# Nanobody substitutions against an AA1-like domain-containing protein

The target is an AA1-like domain-containing protein from sordariomyceta.

Target sequence: MKFSAVVALAASASAATLQKKQALDYPIGNFVASCIPHSTYCSYNFTVTSDPSLPASHCGAFIQGPDVLPNVTAGSCPDNVAYTWSATRTEEGGLDFAIWYAFNSRSNITYCHSVAADEILTENHGAVSDERYIGPANFTASVLNCNVA

Starting nanobody, numbered sequentially along the chain: DVQLVESGGGLVQPGGSLRLSCAASGFTSSILVMGWFRQAPGKEREFIGAIMFLFDKAYYAVSEKGRFTISRDNSKNTLYLQMNSLRPEDTAVYYCAALAAGPGSERGGVYIYWGQGTLVTVSS

Here is the predicted structure of the unmutated complex.
């Protein structure tokens, strides 16, 4: 009787199917968010890696913020236009980061990370002040971390 | 050693033009933004504009009225400021600045590095 062999083949097919499954986590690297002293501009820069066998994609924004890190509703990644990301300031002074890949028009998975308020520092430079991110340079955006209130 | 060296300053007549250069060297991490600032005697340092390297695009202070153009030479890691239709109120020390990660930082630490400046005098 070949029940064990049939079960092993079915398990192998299931494993191959799982290898095609969308990743649950997107590593975010070299995350930088800083407002420029003596300016109304702030800079966001980071990398995202969805497949470790491929080069990281580079994402960012350079936008107006009156001395605070501003919201970004639809940020881009110039070297991979399928990515869109957002940064949304929380009432506590933190930042909700989200990124998604536009695989097709009906299939977008969002990956999220919450930046705590104590990871955003207000620096004083004489008569002016500005914000910058001082948390870990690398973090993981995950479907499990999305705030679906 | 990280260095930003401005050059090209000097005396120029009103209505004239001047081109400043800033050479960046010694950076061990990627430069994210380079920009120009100026400081007139008795005034606060004022942002002119910057290039964000990711987009290779120049961004200007709201107060700038199209007389100044920022560009860079990617092969030389050099930033330029072209100033046209100069006026006496443009008299200032002009500073180059760069935004990059600081040495040895594991946190999302970003540093602004400053050059020593180059003097521009606009006078009859």

Every structure here is modeled, so read each effect on binding as a prediction rather than a measurement.

## Trial 1: Arg107 to Met

Arg107, in the binder's CDR3, changes to Met. The arginine hydrogen bonds to the backbone of target Ile134 and lies against both Ile134 and Gly135. The substitution is predicted to improve binding, and the variant becomes the running best.

Met107 only grazes target Ile134, and binder Arg45 loses its backbone hydrogen bond to target His38. These thinner contacts do not explain the gain.

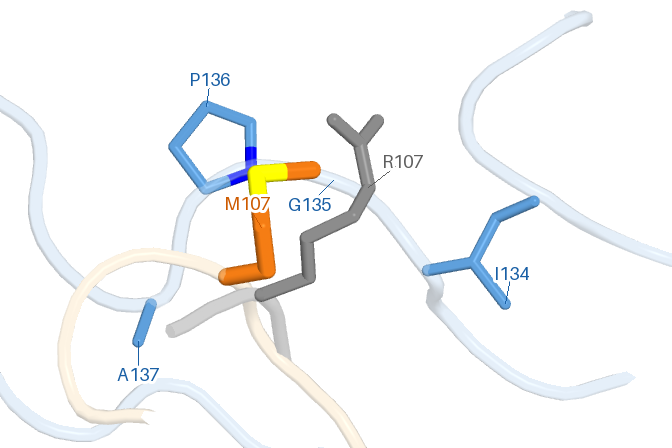
Arg107 to Met beside target Ile134, Gly135, Pro136 and Ala137, with the old side chain in gray, the new one in orange and target residues in blue. Here and below, any dashes link polar atoms that lie close in one sampled model; the text counts only contacts that most of the models share.

## Trial 2: Met52 to Trp

In CDR2, Trp replaces Met52, which rests on target Gly60, Ala61 and Phe62. The variant is a much poorer predicted binder than the running best, so Met52 stays.

Trp52 covers the same stretch and adds a hydrogen bond to target Asn45, but binder Phe55 loses contact with target Gly60 and Ala61. The rigid indole probably crowds its neighbor off a surface that flexible methionine can share, at a cost the new bond does not repay.

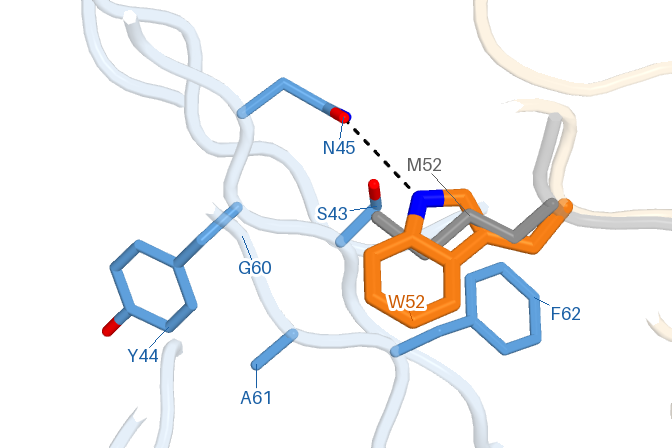
Met52 to Trp, with target Asn45, Gly60, Ala61 and Phe62.

## Trial 3: Phe55 to Gln

The CDR2 residue Phe55, whose ring covers target Gly60, Ala61 and Pro78, becomes Gln. This is predicted to weaken binding greatly and is not carried forward.

The variant cannot be placed reliably on the target, so its contacts are unknown. Glycine, alanine and proline offer a low, largely nonpolar surface that likely suits a flat aromatic ring better than a flexible amide that must shed water to lie there.

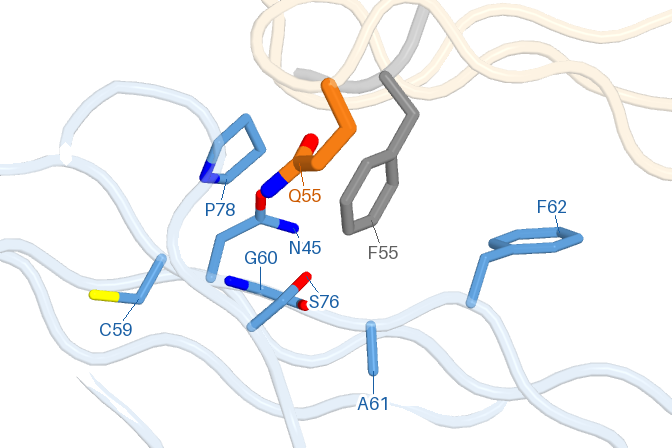
Phe55 to Gln, with target residues including Gly60, Ala61 and Pro78.

## Trial 4: Leu54 to Val and Gly108 to Asp

This trial pairs Leu54 to Val in CDR2 with Gly108 to Asp in CDR3. Leu54 sits against target His58, Cys59, Gly60 and Pro78, while Gly108 lightly brushes target Phe31, Tyr133 and Ile134. The pair is computed to be unfavorable, and neither substitution is kept.

Val54 retains target His58 and Pro78 but no longer reaches Cys59 or Gly60, and binder Phe55 slips off target Ala61. Asp108 makes only a marginal contact with target Arg132. Reduced CDR2 packing or a poorly accommodated carboxylate could be responsible, and the trial does not separate them.

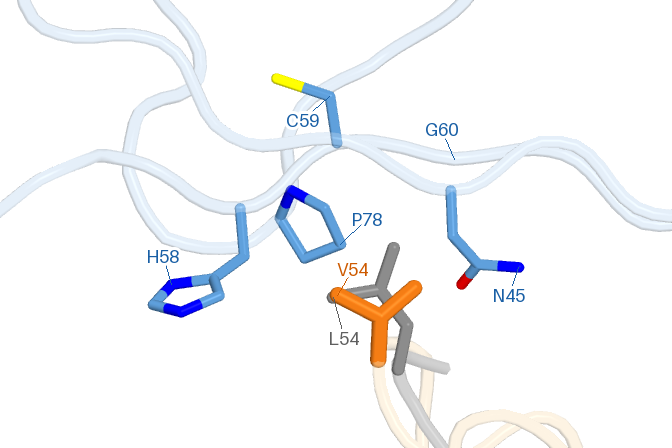
Leu54 to Val, with target His58, Cys59, Gly60 and Pro78.

## Trial 5: Tyr59 to Leu

Leu takes the place of Tyr59, a CDR2 residue that leans on target Tyr41 and Phe62. The substitution is predicted to impair binding severely, and the running best keeps its tyrosine.

Modeling gives no dependable arrangement of the complex. Leucine is hydrophobic but shorter and not planar, so the position may need the reach and flat face of tyrosine to span the target's aromatic rings.

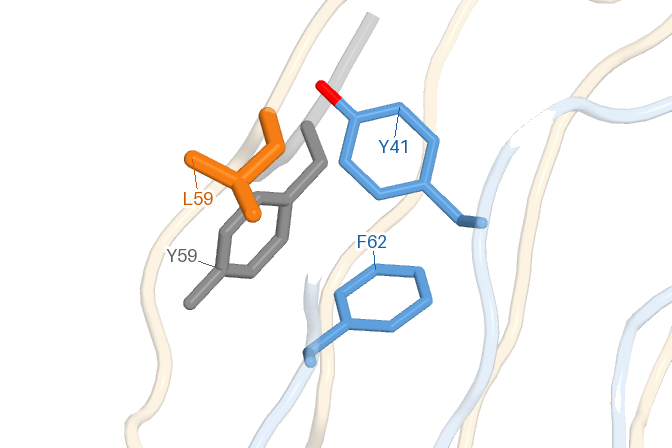
Tyr59 to Leu, with target Tyr41 and Phe62.

## Trial 6: Gly102 to Ile

Gly102 in CDR3, which has no persistent contact with the target, becomes Ile. The result is a better predicted binder, and Ile102 joins Met107 in the running best.

Ile102 does not settle against the target either, but binder Met107 now rests on target Pro136. The benefit therefore looks indirect. A branched residue allows fewer backbone conformations than glycine and may hold CDR3 in a shape that fits the target.

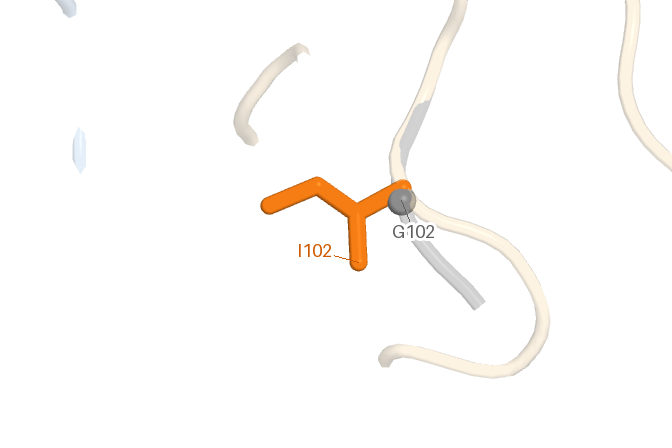
Gly102 to Ile, with no target residue near enough to be drawn.

## Trial 7: Gly109 to Ser and Tyr111 to Ser

Gly109 and Tyr111, both in CDR3, each change to Ser. Gly109 skims target Phe31, Val32 and Tyr133, and Tyr111 has no lasting partner on the target. Together the substitutions are predicted to strengthen binding, so both enter the running best.

Ser109 makes faint contact with target Val32 and Arg132, Ser111 remains unengaged, and binder Leu32 comes away from target Val32. The contacts offer no clear reason for the gain. A shift in the loop's preferred shape is possible, but neither serine can be credited alone.

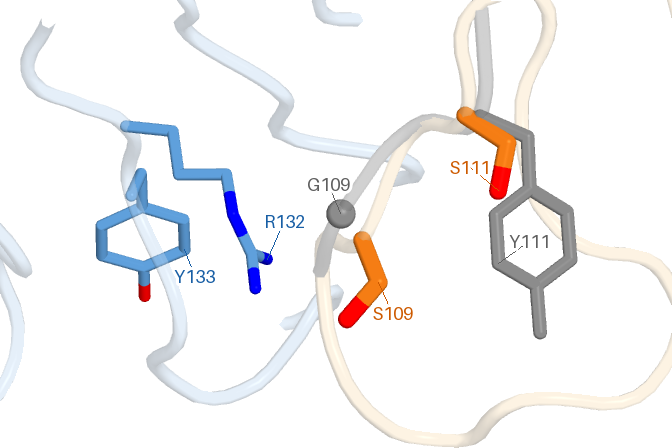
Gly109 to Ser and Tyr111 to Ser, with target Arg132 and Tyr133.

## Trial 8: Met52 to Trp

Met52 to Trp is now made alongside the altered CDR3, with the binder's methionine still lying across target Gly60, Ala61 and Phe62. It is computed to be strongly unfavorable, and the running best stands.

Trp52 keeps those contacts, this time without a hydrogen bond to target Asn45. Binder Phe55 again loses target Gly60 and Ala61, and binder Leu99 loses target Ile36. Seeing the same effect on Phe55 in both backgrounds supports crowding within CDR2 as the cause.

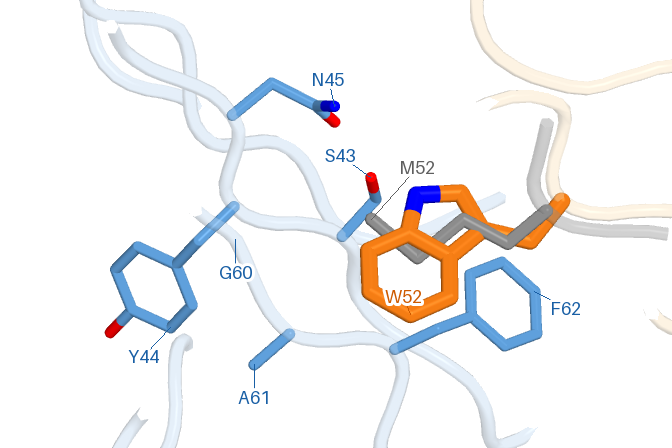
Met52 to Trp, with target Ser43 through Asn45 and Gly60 through Phe62.

## Trial 9: Tyr59 to Arg and Leu99 to Phe

Tyr59 to Arg in CDR2 comes with Leu99 to Phe in CDR3. The tyrosine contacts target Tyr41 and Phe62, and the leucine contacts target Ile36. This variant is a poorer predicted binder and is set aside.

Arg59 still reaches both target rings, and Phe99 touches target Ile36 and Pro37. Binder Leu32 and Phe37 gain contact with target Val32 and Ile36, respectively, and binder Arg45 regains its backbone hydrogen bond to target His38. However, binder Val33 leaves target Phe62, and backbone hydrogen bonds are lost from binder Phe47 to target His38 and from binder Tyr60 to target Tyr41. The framework seems to sit differently, giving up more than it gains, and either substitution could cause this.

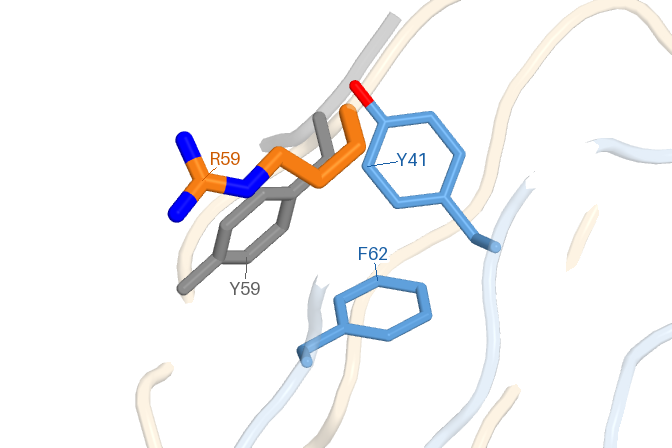
Tyr59 to Arg, with target Tyr41 and Phe62.

## Trial 10: Leu32 to Ile and Gly108 to Glu

Leu32 in CDR1 becomes Ile, and Gly108 in CDR3 becomes Glu. In the running best, Leu32 touches target Asn45, and Gly108 shares a backbone-to-backbone hydrogen bond with target Gly135. The combination is predicted to weaken binding sharply, so neither is retained.

Ile32 contacts target Val32 as well as Asn45. Glu108 keeps the backbone bond and lies against target Phe31, Val32, Tyr133 and Ala137, while binder Met52 loses target Ala61. Placing a charge among these mostly nonpolar residues may cost more than the added contact returns, although Ile32 may also contribute.

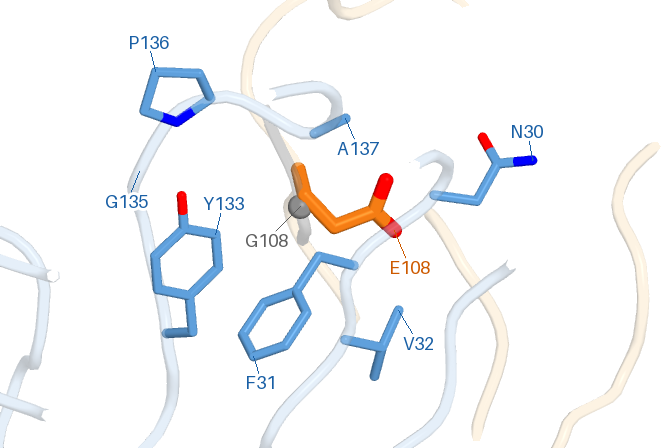
Gly108 to Glu, with target Phe31, Val32, Tyr133, Gly135 and Ala137.

## Trial 11: Met107 to Gly and Gly108 to Ala

Adjacent CDR3 residues change, Met107 to Gly and Gly108 to Ala. Met107 lies along target Gly135 and Pro136, and the Gly108 backbone hydrogen bonds to target Gly135. The pair is predicted to impair binding and is dropped.

Gly107 only brushes target Gly135 and Ala137. Ala108 keeps the backbone bond and meets target Tyr133 and Ala137, and binder Leu32 returns to target Val32. Binder Glu106, however, loses its backbone hydrogen bond with target Ala137. That loss and the missing methionine packing are both plausible causes.

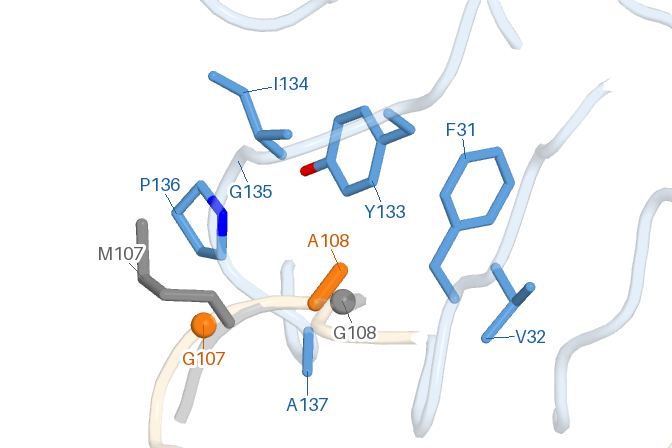
Met107 to Gly and Gly108 to Ala, with target Phe31, Val32 and Tyr133 through Ala137.

## Trial 12: Met52 to Ser

Ser replaces Met52, the CDR2 side chain spanning target Gly60, Ala61 and Phe62. A far poorer predicted binder results, and Met52 remains.

No trustworthy model of the bound variant emerges. Serine is probably too short and polar to cover this patch. Taken with the tryptophan trials, this suggests a need for nonpolar bulk that still leaves room for binder Phe55.

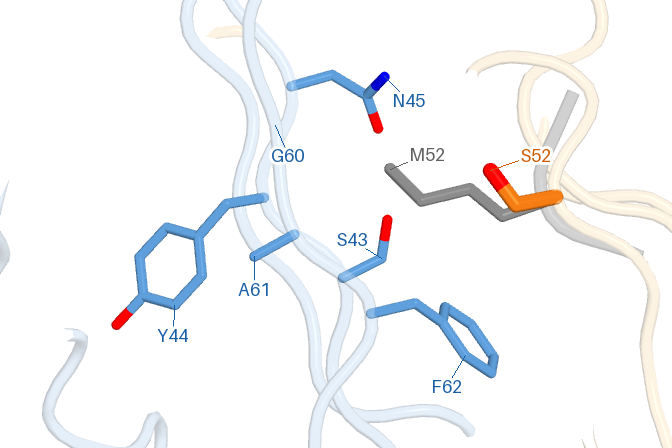
Met52 to Ser, with the variant laid onto the earlier design's pose beside target Asn45, Gly60, Ala61 and Phe62.

## Trial 13: Gly108 to Phe

Gly108 to Phe is the only substitution here, at the CDR3 position whose backbone pairs with target Gly135. It is computed to be unfavorable, and the running best keeps glycine.

Phe108 presses against target Val32 and Ala137, and binder Leu32 also contacts target Val32. The bond to target Gly135 disappears, as does the one between binder Glu106 and target Ala137. A side chain here likely disturbs the close approach of the two backbones. That fits the Asp, Glu and Ala variants too, though each carries a second substitution.

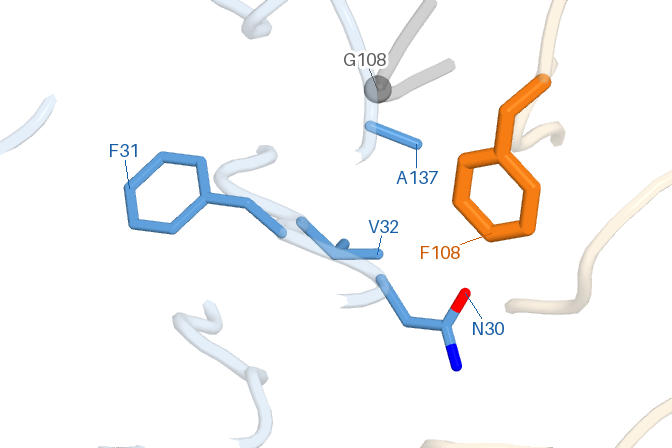
Gly108 to Phe, with the old binder laid onto the new pose beside target Asn30, Phe31, Val32 and Ala137.

## Trial 14: Glu106 to Leu

Glu106 in CDR3, which forms a backbone-to-backbone hydrogen bond with target Ala137, changes to Leu. Predicted binding is essentially unchanged, and the running best retains Glu106.

Leu106 makes the same bond. Because the contact runs through the main chain, exchanging a charged side chain for a nonpolar one appears to matter little.

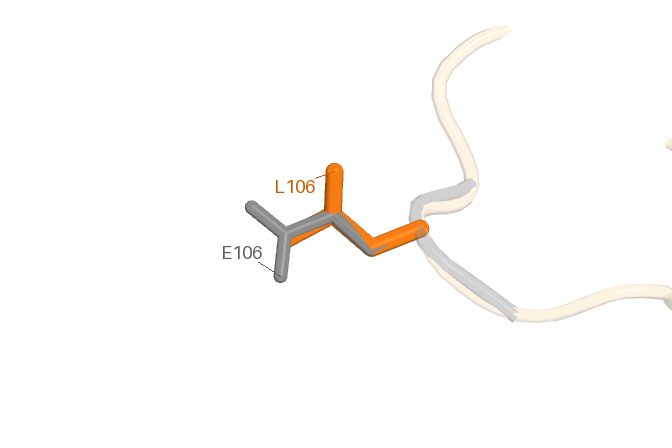
Glu106 to Leu, with no target residue close enough to be shown.

## Trial 15: Val110 to Leu

Val110 in CDR3, which sits against target Val32, becomes Leu. The substitution is predicted to weaken binding and is not adopted.

Leu110 touches the same target residue, so the contacts leave the loss unexplained. The shorter, beta-branched valine may fit the space or support the loop's conformation better.

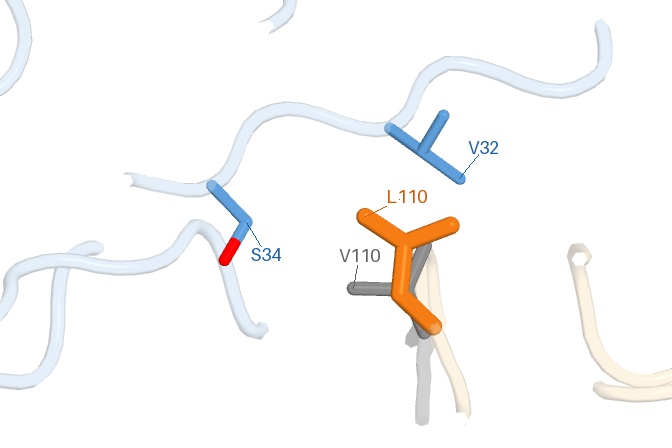
Val110 to Leu, with target Val32 and Ser34.

## The overall best design

The best design is the variant from trial 7, which carries Gly102 to Ile, Arg107 to Met, Gly109 to Ser and Tyr111 to Ser. It is a much better predicted binder than the start, and its interface is modeled with confidence.

Final sequence: DVQLVESGGGLVQPGGSLRLSCAASGFTSSILVMGWFRQAPGKEREFIGAIMFLFDKAYYAVSEKGRFTISRDNSKNTLYLQMNSLRPEDTAVYYCAALAAIPGSEMGSVSIYWGQGTLVTVSS

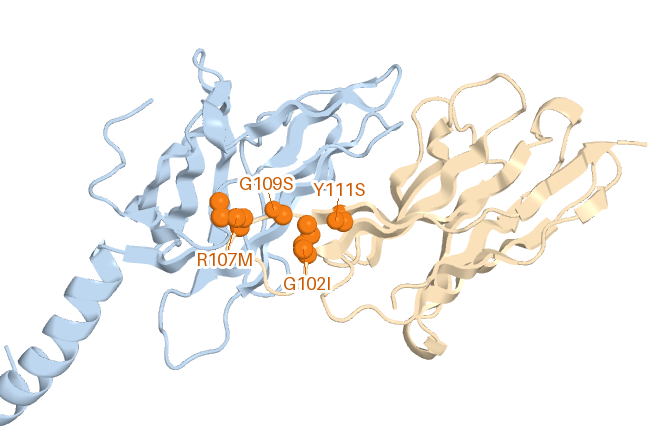
The whole final complex, with the target in pale blue, the binder in pale orange and the side chains that differ from the start as orange spheres.

## What the predictions favor

The predictions favor a closely fitted, hydrophobic CDR2. Binder Met52 and Phe55 share the target surface formed by Gly60, Ala61, Phe62 and Pro78, which suits a flexible, medium-sized side chain at 52 and an aromatic ring at 55. Binder Leu54 extends this patch, though it is never varied alone. Binder Tyr59 spans target Tyr41 and Phe62, where leucine's hydrophobicity is not enough. Nearby, the backbone hydrogen bonds from framework Phe47 and Tyr60 to target His38 and Tyr41 appear worth preserving.

In CDR3, the models favor backbone pairing with target Gly135 and Ala137. Glycine is preferred at binder position 108, while 106 accepts either Glu or Leu. Met is favored over Arg at 107, and Val over Leu at 110. Ile102 and the Ser109 and Ser111 pair help with little direct contact, possibly by shaping the loop.

The substitutions to avoid are those that crowd CDR2, put polar residues in place of its nonpolar packing, or add a side chain at binder position 108. New contacts tend not to improve predicted binding when they displace existing packing or backbone hydrogen bonds.